# Mutating an antibody Fv against an HNH nuclease domain-containing protein

Target, an HNH nuclease domain-containing protein: MNNRKKRDNKLYSVTRKQAYERDNGQCVICGYRAEQCHHIVFRSQGGLSDLRNLACLCMQCHNQAHGVFAKEIRKHLLEEIEKRTDEYEKMQN

Starting Fv, numbered sequentially along each chain: VH: EVTLKESGPALVKPTQTLTLTCTFSGFSDDLDIGLLGWIRQPPGKALEWLANILFFDQKNYNPSLKNRLTISKDTSKNQVVLTMTNMDPVDTATYYCARSKGAGYDVWGQGTMVTVSS VL: DIQMTQSPSSLSASVGDRVTITCLASEDINKFLAWYQQKPGKAPKLLIYAADNLASGVPSRFSGSGSGTDYTLTISSLQPEDFATYYCQQQYNLISTFGGGTKVEIK

Here is the predicted structure of the unmutated complex.
């Protein structure tokens, strides 16, 4: 594991918890239990673990985010997560 | 603001197939619909969940009714359709469509009463 | 699937009373539970999500609590507009289930 990946893994350990707190452990798309903390821009595509690149998803929505609707879901999640993270950060001071 | 309205027949004969339509409006993004579900309520009785569908056509059904239910989405008409086969008088109920996004079922239609009678 | 058992099925109370309604899940749902209020002839209204979060516009006299399998809706001081039927619903998986309901009536 190279140094960039080690640094991102350390970031993820913090931001994953923040994403679950921001999203109340619920899927951002359907409102049911999240089972995945999804990277909106995939790690395989250079996506990093910044809080604004993370969305909690249930398994069904996560599978669709990697399927034929991936680009459409990414666009939606970027807009939705921007709003949620703005609100979350206001509550943190 | 997202709004939902149910439509379909008010009277159905036993053994016939019920088709209900939920029309949604007031959304800026198709994914703002989230999860659309059908819930029914017989007169004076509890809510019973029937089915739901995600924007990208993933479907879930009440296991006790699975062989009688079909849910589908017609994106050209902004509609979700529920079909229930082999109707019986015990299926007499108010049928609701509702949307779940982020917090739970936060938007409901007004409901449509369906009576199953000879 | 996950069965939800509500108790009591009905209760009688006076304005100003503290009301407590319980919901038991057949398995651990880890706080993925919603509460709804329904008045006669109306669609249900979301009150509480994720066990203890108030939905927008819900008065602070409503609160939710619980974990694991045991959950509670509390109305700290019952108001005339709170006479209704209350339902719990698990948000744990997409095979959704509602409780049997609790009717809150005027004493």
């Amino acid at each position: 594991m190279n140094n960039r990946k080690k640094r991102d893994n350390k970031l993820y350990s913090v931001t994953r918890k923040q994403a679950y707190e921001r999203d109340n452990g619920q899927c951002v798309i359907c409102g049911y239990r999240a089972e995945q903390c999804h990277h909106i821009v995939f790690r395989s595509q250079g996506g990093l673990s910044d809080l604004r690149n993370l969305a909690c998803l249930c398994m069904q929505c996560h599978n669709q985010a990697h399927g034929v609707f991936a680009k459409e879901i990414r666009k939606h999640l970027l807009e939705e997560i921007e709003k949620r993270t703005d609100e979350y950060e206001k509550m943190q001071n | 603001e997202v709004t939902l309205k149910e439509s379909g027949p008010a009277l159905v004969k036993p053994t016939q197939t019920l088709t209900l339509t939920c029309t949604f409006s007031g959304f800026s993004d198709d994914l703002d619909i989230g999860l659309l579900g059908w819930i029914r309520q017989p007169p004076g009785k509890a809510l019973e969940w029937l089915a739901n569908i995600l924007f990208f056509d993933q479907k879930n059904y009440n296991p006790s009714l699975k062989n009688r239910l079909t849910i589908s989405k017609d994106t050209s008409k902004n509609q979700v359709v529920l079909t229930m086969t082999n109707m019986d008088p015990v299926d007499t109920a108010t049928y609701y469509c509702a949307r779940s996004k982020g917090a739970g079922y936060d938007v409901w239609g007004q409901g449509t009463m369906v009576t199953v009678s000879s | 699937d996950i069965q939800m058992t509500q108790s009591p099925s009905s209760l009688s109370a006076s304005v100003g009373d503290r009301v407590t309604i319980t919901c038991l899940a057949s398995e651990d749902i880890n706080k993925f539970l919603a509460w709804y209020q329904q008045k006669p002839g109306k669609a249900p209204k979301l009150l509480i999500y994720a066990a203890d979060n108030l939905a927008s516009g819900v008065p602070s006299r409503f609160s939710g609590s619980g974990s694991g399998t045991d959950y509670t809706l509390t109305i700290s001081s019952l108001q005339p507009e709170d006479f209704a039927t209350y339902y719990c619903q698990q948000q744990y998986n997409l095979i959704s289930t509602f409780g049997g309901g609790t009717k809150v009536e005027i004493k």

All structures and binding outcomes here were computed, and none was measured.

## VH L31A

VH L31A ranked far higher than the starting design and became the current lead. In CDR-H1, the leucine had rested against target helix residues E72, I73 and H76. Alanine kept the H76 contact, while the backbones of VH A31 and D30 formed hydrogen bonds to target E72. The smaller side chain probably let the loop settle closer to the helix.

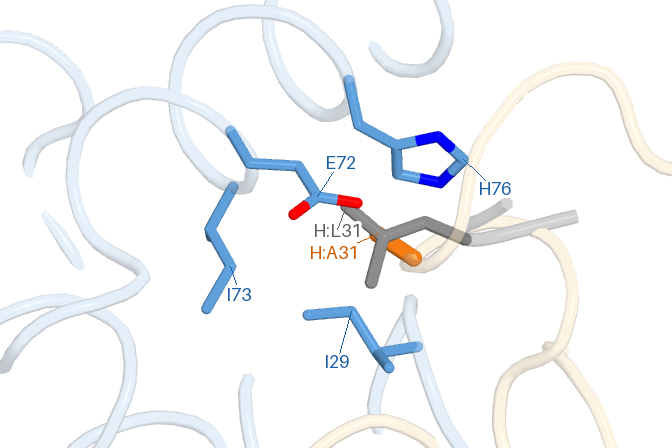
VH L31A near target I29, E72, I73 and H76, with the old side chain gray, the new one orange and the target residues blue. Throughout, dashed lines are the polar contacts of just the one model drawn; a bond that most other predictions lack is treated as absent in the text.

## VL Q91L

Predicted affinity fell sharply with VL Q91L. This CDR-L3 glutamine had hydrogen-bonded to target Q26, leaned on target Y32 and paired backbones with target R33. Leucine cannot make a side-chain hydrogen bond, which may have mattered in this background, but the complex was too uncertain to confirm that.

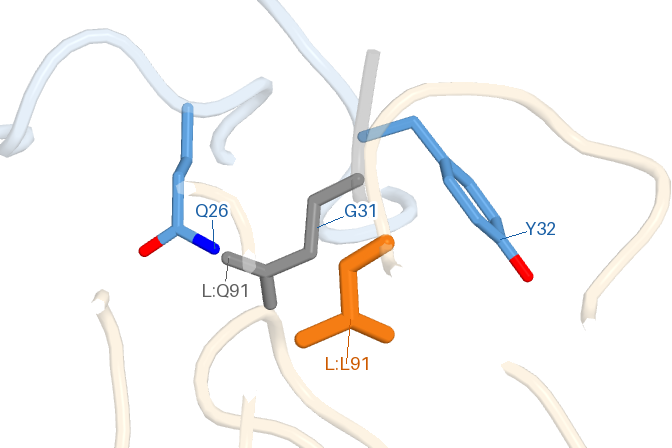
VL Q91L beside target Q26, G31 and Y32.

## VH A31L with VL N53D/S96R

Combining VH A31L with VL N53D/S96R was predicted to weaken binding greatly. No reliable binding mode emerged. The design undid the helpful alanine, put a charge where VL N53 had hydrogen-bonded to target N24, and replaced the small serine bonded to target Y32 with a long arginine. Any of these could have contributed.

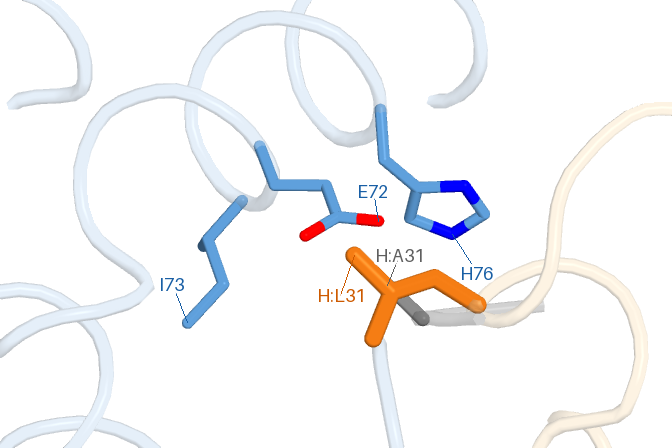
VH A31L next to target E72, I73 and H76.

## VH D30L/K101H with VL Q91L

VH D30L/K101H with VL Q91L ranked about level with the current lead and was not kept. VH L30 retained the backbone bond to target E72 while removing a nearby like charge. In CDR-H3, H101 exchanged lysine's salt bridge to target E80 for a hydrogen bond to target H76. VL L91 lost the bond to target Q26 but stayed against target Y32 and R33. Since Q91L alone had been so costly, the VH pair apparently compensated for it.

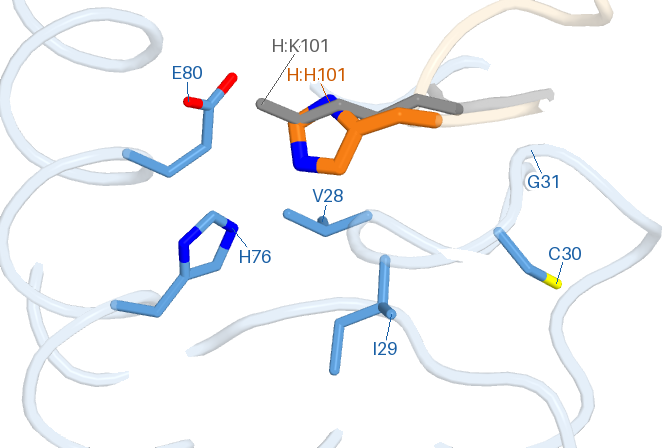
VH K101H among target I29, H76 and E80.

## VH L35Y/Y105W with VL N53G

The design carrying VH L35Y/Y105W and VL N53G ranked far lower. VH L35 had sat against target C30 and Y32, and VH Y105 had hydrogen-bonded to that same tyrosine. Larger rings may have crowded this spot, while glycine removed the VL side chain that reached target N24. Without a dependable structure, the cause stayed open.

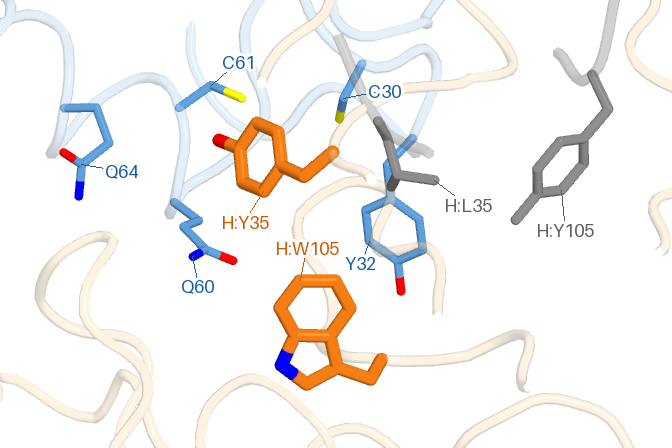
VH L35Y/Y105W with target C30, Y32, Q60, C61 and Q64.

## VH D29Q/K101T/A103S

Predicted affinity decreased with VH D29Q/K101T/A103S. VH D29 had hydrogen-bonded to target H76 despite lying near target E72 and E79, whereas glutamine found no lasting partner. VH T101 made a backbone bond to target G31 but gave up the E80 salt bridge, and VH S103 remained as peripheral as the alanine. VH D30 also let go of target E72, so a looser CDR-H1 may explain part of the decline.

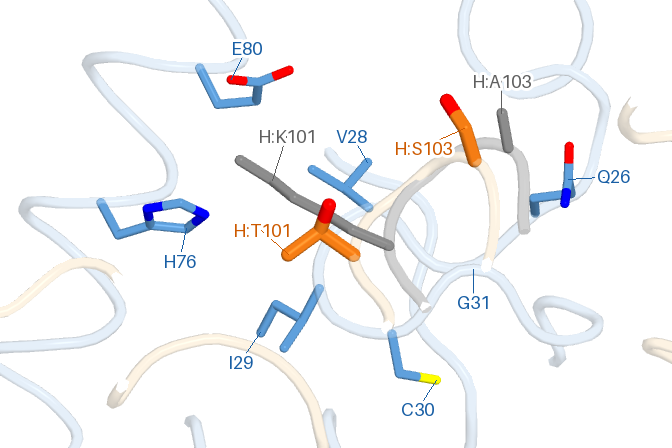
VH K101T/A103S near target Q26, I29, G31 and E80.

## VL F32Y

On its own, VL F32Y was expected to hurt binding badly. The CDR-L1 phenylalanine had lain across target G25, Q26 and R33. Tyrosine adds only a hydroxyl, yet this variant could not be placed with confidence, and the contacts did not explain so large a loss.

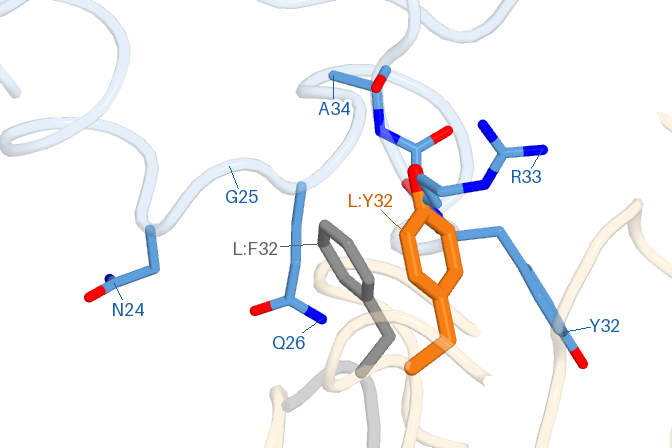
VL F32Y overlaid on the earlier design's pose, by target G25, Q26 and R33.

## VH D30H/F56M/Q58L

VH D30H/F56M/Q58L left predicted affinity about unchanged, so the current lead stayed. VH H30 added a hydrogen bond to target E72 and touched target F69. In CDR-H2, methionine lost the phenylalanine's hold on target Q60, C61, Q64 and F69, while VH L58 lay against Q60 and Q64. The salt bridge from VH K101 to target E80 also disappeared. Gains and losses seemed to cancel.

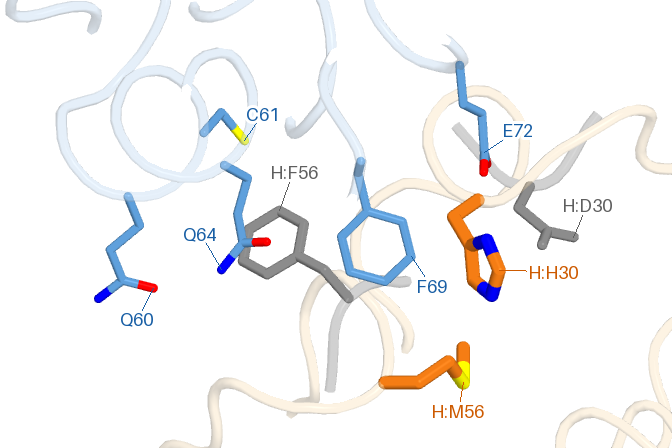
VH D30H/F56M with target Q60, C61, Q64, F69 and E72.

## VH Q58L with VL Y49S/Y92W

VH Q58L with VL Y49S/Y92W ranked much lower and yielded no trustworthy complex. VL Y92 had lain along target R33 and bonded to it through its backbone, while framework residue VL Y49 only grazed target N24 and Q26. VH Q58L, beside target Q60, had already appeared in a neutral design, so suspicion fell on the VL mutations, though neither was isolated.

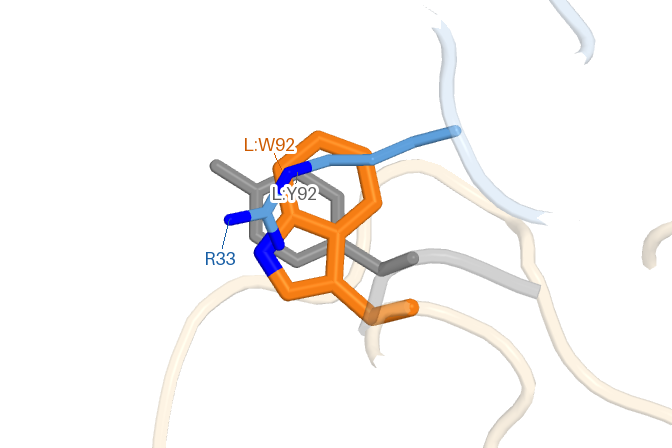
VL Y92W beside target R33.

## VH F55W/F56L/S100T

A steep fall in predicted affinity followed VH F55W/F56L/S100T. VH F55 had covered a hydrophobic patch of target I29, F69 and I73, with VH F56 alongside on target Q60, C61, Q64 and F69. VH S100 had hydrogen-bonded to the backbone of target C30. The mutations broadly preserved chemistry but altered shape, which suggested a tight fit here, although the new geometry was unresolved.

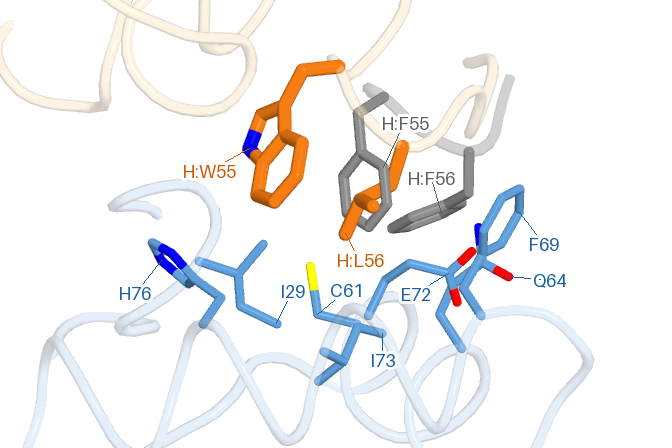
VH F55W/F56L near target I29, C61, Q64, F69 and I73.

## VH Q58D

VH Q58D was predicted to weaken binding substantially. Aspartate traded the glutamine's contact with target Q60 for a hydrogen bond to target Q64. Its CDR-H2 neighbors rearranged too: VH L54 and F56 gained contacts, but VH F55 left target I29 and I73. VH A31 also lost its backbone bond to target E72. The new hydrogen bond probably could not repay these disturbances.

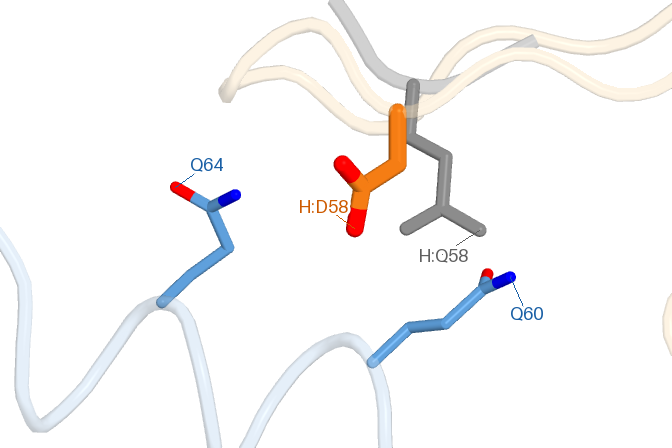
VH Q58D with target Q60 and Q64.

## VL I29L/F32S/Q91R

VL I29L/F32S/Q91R ranked lower than the current lead. VL position 29 had no persistent target contact either way. Serine only brushed target R33, where phenylalanine had also covered G25 and Q26. Arginine preserved the contacts with target Y32 and R33 and bonded to the target G31 backbone instead of Q26. Losing the aromatic ring was a plausible cause, but was not tested alone.

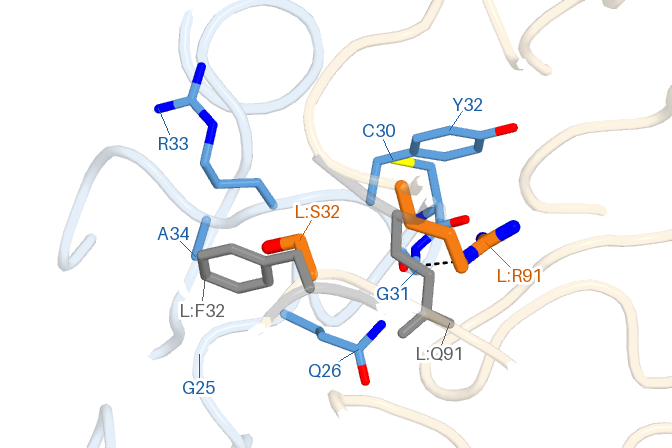
VL F32S/Q91R among target G25, Q26, G31, Y32 and R33.

## VH G34W/Q58T with VL F32H

With VH G34W/Q58T and VL F32H, predicted affinity decreased greatly. VH G34 had been just within reach of target I29, and tryptophan may not have fitted there. The other mutations shortened the VH side chain beside target Q60 and put a smaller, more polar VL ring over target G25, Q26 and R33. No convincing structure was available to separate these effects.

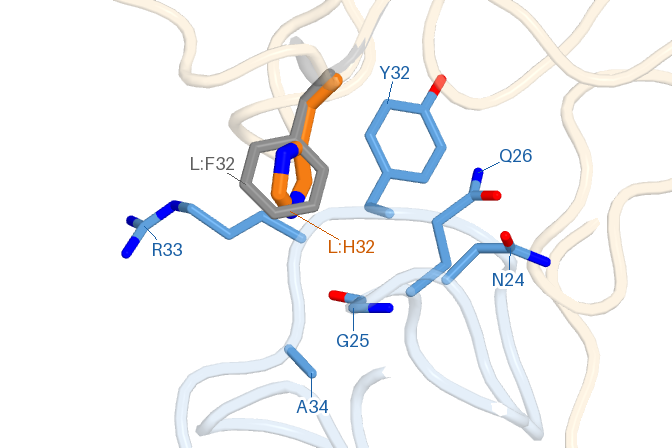
VL F32H superimposed on the earlier design's pose, near target G25, Q26 and R33.

## VH D32T/G34L with VL S96W

VH D32T/G34L plus VL S96W was expected to hurt severely. VH D32 had touched target H76, while VH G34 and VL S96 were small residues facing target I29 and Y32, respectively. Every design enlarging either small residue had ranked far lower, consistent with limited room. That remained an inference, since other mutations were always present and the binding modes were uncertain.

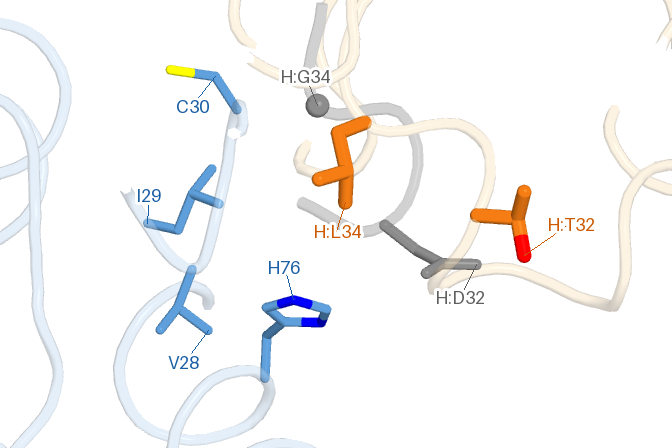
VH D32T/G34L by target V28, I29, C30 and H76.

## VH D30L/K101H/A103K

Predicted affinity rose with VH D30L/K101H/A103K, and this design became the current lead. VH L30 made little contact but removed an acid near target E72. VH H101 stayed against target I29 and hydrogen-bonded to H76 in place of the E80 salt bridge. VH K103 bonded to target Q26 through its backbone, with no salt bridge of its own. The earlier neutral design with D30L/K101H had carried VL Q91L instead of A103K, so the lysine could not take sole credit.

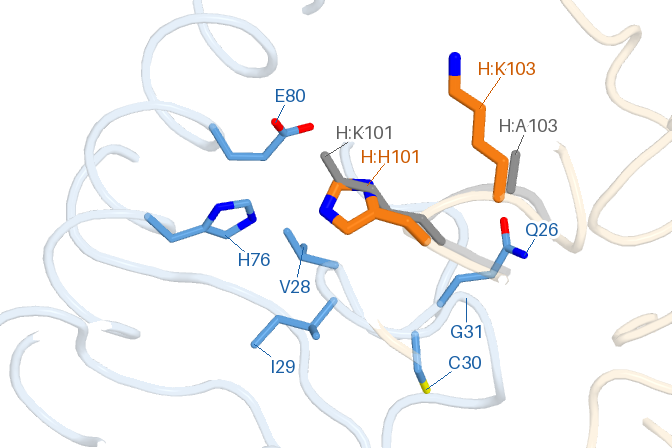
VH K101H/A103K with target Q26, I29, H76 and E80.

## VH L54E/H101Y with VL L94E

VH L54E/H101Y with VL L94E ranked far below the current lead. VH Y101 hydrogen-bonded to both target H76 and E80, which looked favorable. However, VH E54 only skimmed the surface where leucine had met target Q60 and C61, and VL E94 kept target Y32 but lost Q60. Placing charges at these hydrophobic contacts likely cost more than the tyrosine offered.

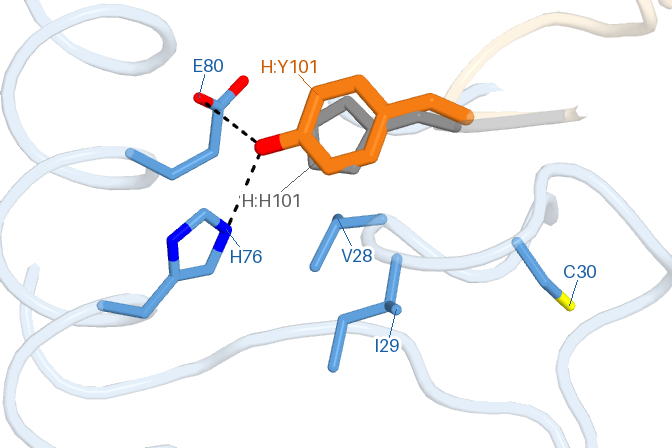
VH H101Y near target I29, H76 and E80.

## VL Q91L on the updated lead

This time VL Q91L made no real difference to predicted affinity, and it was not carried forward. Both residues touched target Y32 and paired backbones with target R33. In this background the glutamine already lacked its bond to target Q26, so there may have been less to lose. The result also matched the earlier tolerance of leucine alongside VH D30L/K101H.

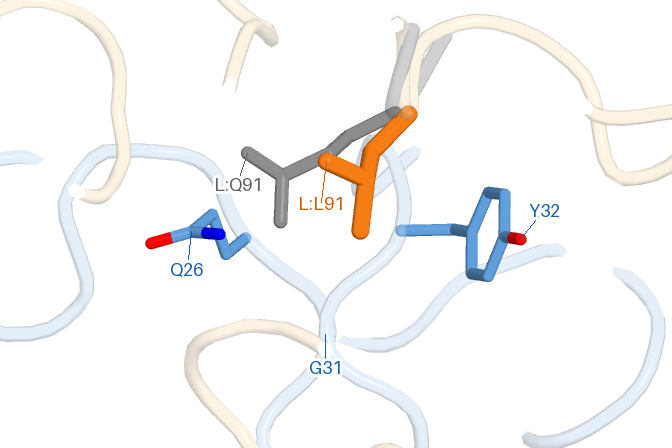
VL Q91L next to target Q26, G31 and Y32.

## VH L54F with VL F32Y/Q91L

VH L54F with VL F32Y/Q91L was predicted to strengthen binding and became the current lead. VH F54 kept target Q60 and C61 and extended to C30 and C58, while VH F55 settled onto target I29, F69 and I73. VL Y32 preserved the old ring contacts and added a hydrogen bond to the target G25 backbone. VL L91 still met target Y32 and R33.

Because Q91L alone had just been neutral, the gain probably involved L54F, F32Y or both. F32Y had ranked far lower in the earlier lead, so its effect appeared to depend on the surrounding mutations.

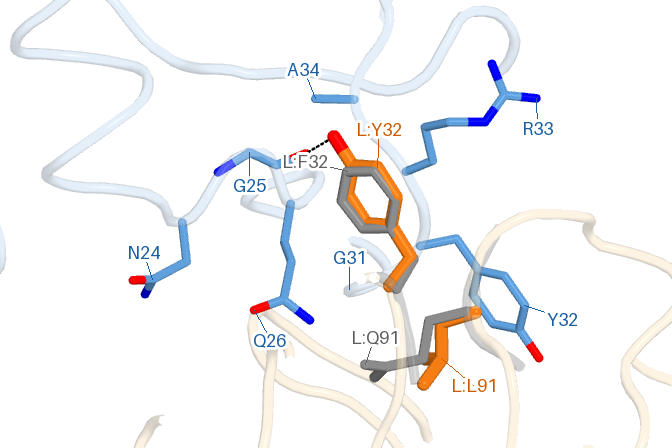
VL F32Y/Q91L among target G25, Q26, Y32 and R33.

## The final design and what the predictions favor

That last design was the best overall. It carried VH D30L/L31A/L54F/K101H/A103K and VL F32Y/Q91L, ranked far higher than the start, and had a confidently predicted interface.

Final sequence: VH: EVTLKESGPALVKPTQTLTLTCTFSGFSDLADIGLLGWIRQPPGKALEWLANIFFFDQKNYNPSLKNRLTISKDTSKNQVVLTMTNMDPVDTATYYCARSHGKGYDVWGQGTMVTVSS VL: DIQMTQSPSSLSASVGDRVTITCLASEDINKYLAWYQQKPGKAPKLLIYAADNLASGVPSRFSGSGSGTDYTLTISSLQPEDFATYYCQQLYNLISTFGGGTKVEIK

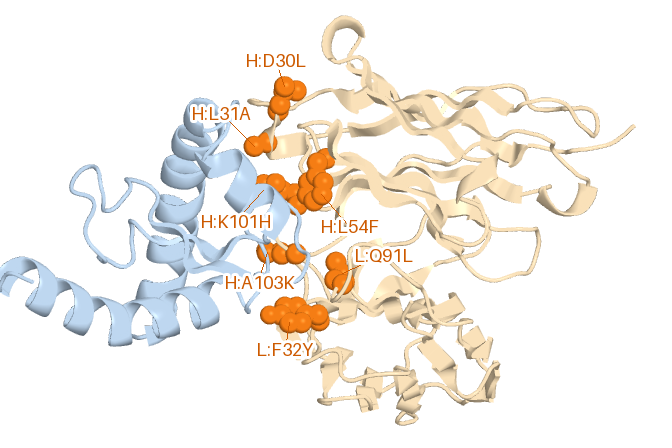
The whole final complex, with the target pale blue, the binder pale orange and side chains that differ from the start as orange spheres.

Along the target helix bearing E72 and H76, the predictions favor alanine over leucine at VH 31, the only improvement traced to a single mutation. The best design also offers target H76 hydrogen bonds from VH D29 and H101, and reaches E72 through the backbone of VH L30. A salt bridge to target E80 appears dispensable.

Over target I29, C30, C58, C61, F69 and I73, they favor a hydrophobic CDR-H2, with phenylalanines at VH 54, 55 and 56 and a neutral residue at VH 58. Around target Y32, they favor leucines at VH 35 and VL 94, with hydrogen bonds from VH Y105 and a small VL S96. Aromatic rings at VL 32 and 92 cover target R33. CDR-H3 adds bonds involving the backbone, from VH S100, G102 and K103 to target C30, V28 and Q26, respectively.

The predictions argue against aspartate at VH 58. Less directly, since the evidence comes from combined mutations, they disfavor acids at VH 54 and VL 94 and extra bulk at VH 34, VH 35 and VL 96. VL F32Y and Q91L are favored only in context: each was predicted to weaken binding greatly in an earlier background, yet both belong to the best design.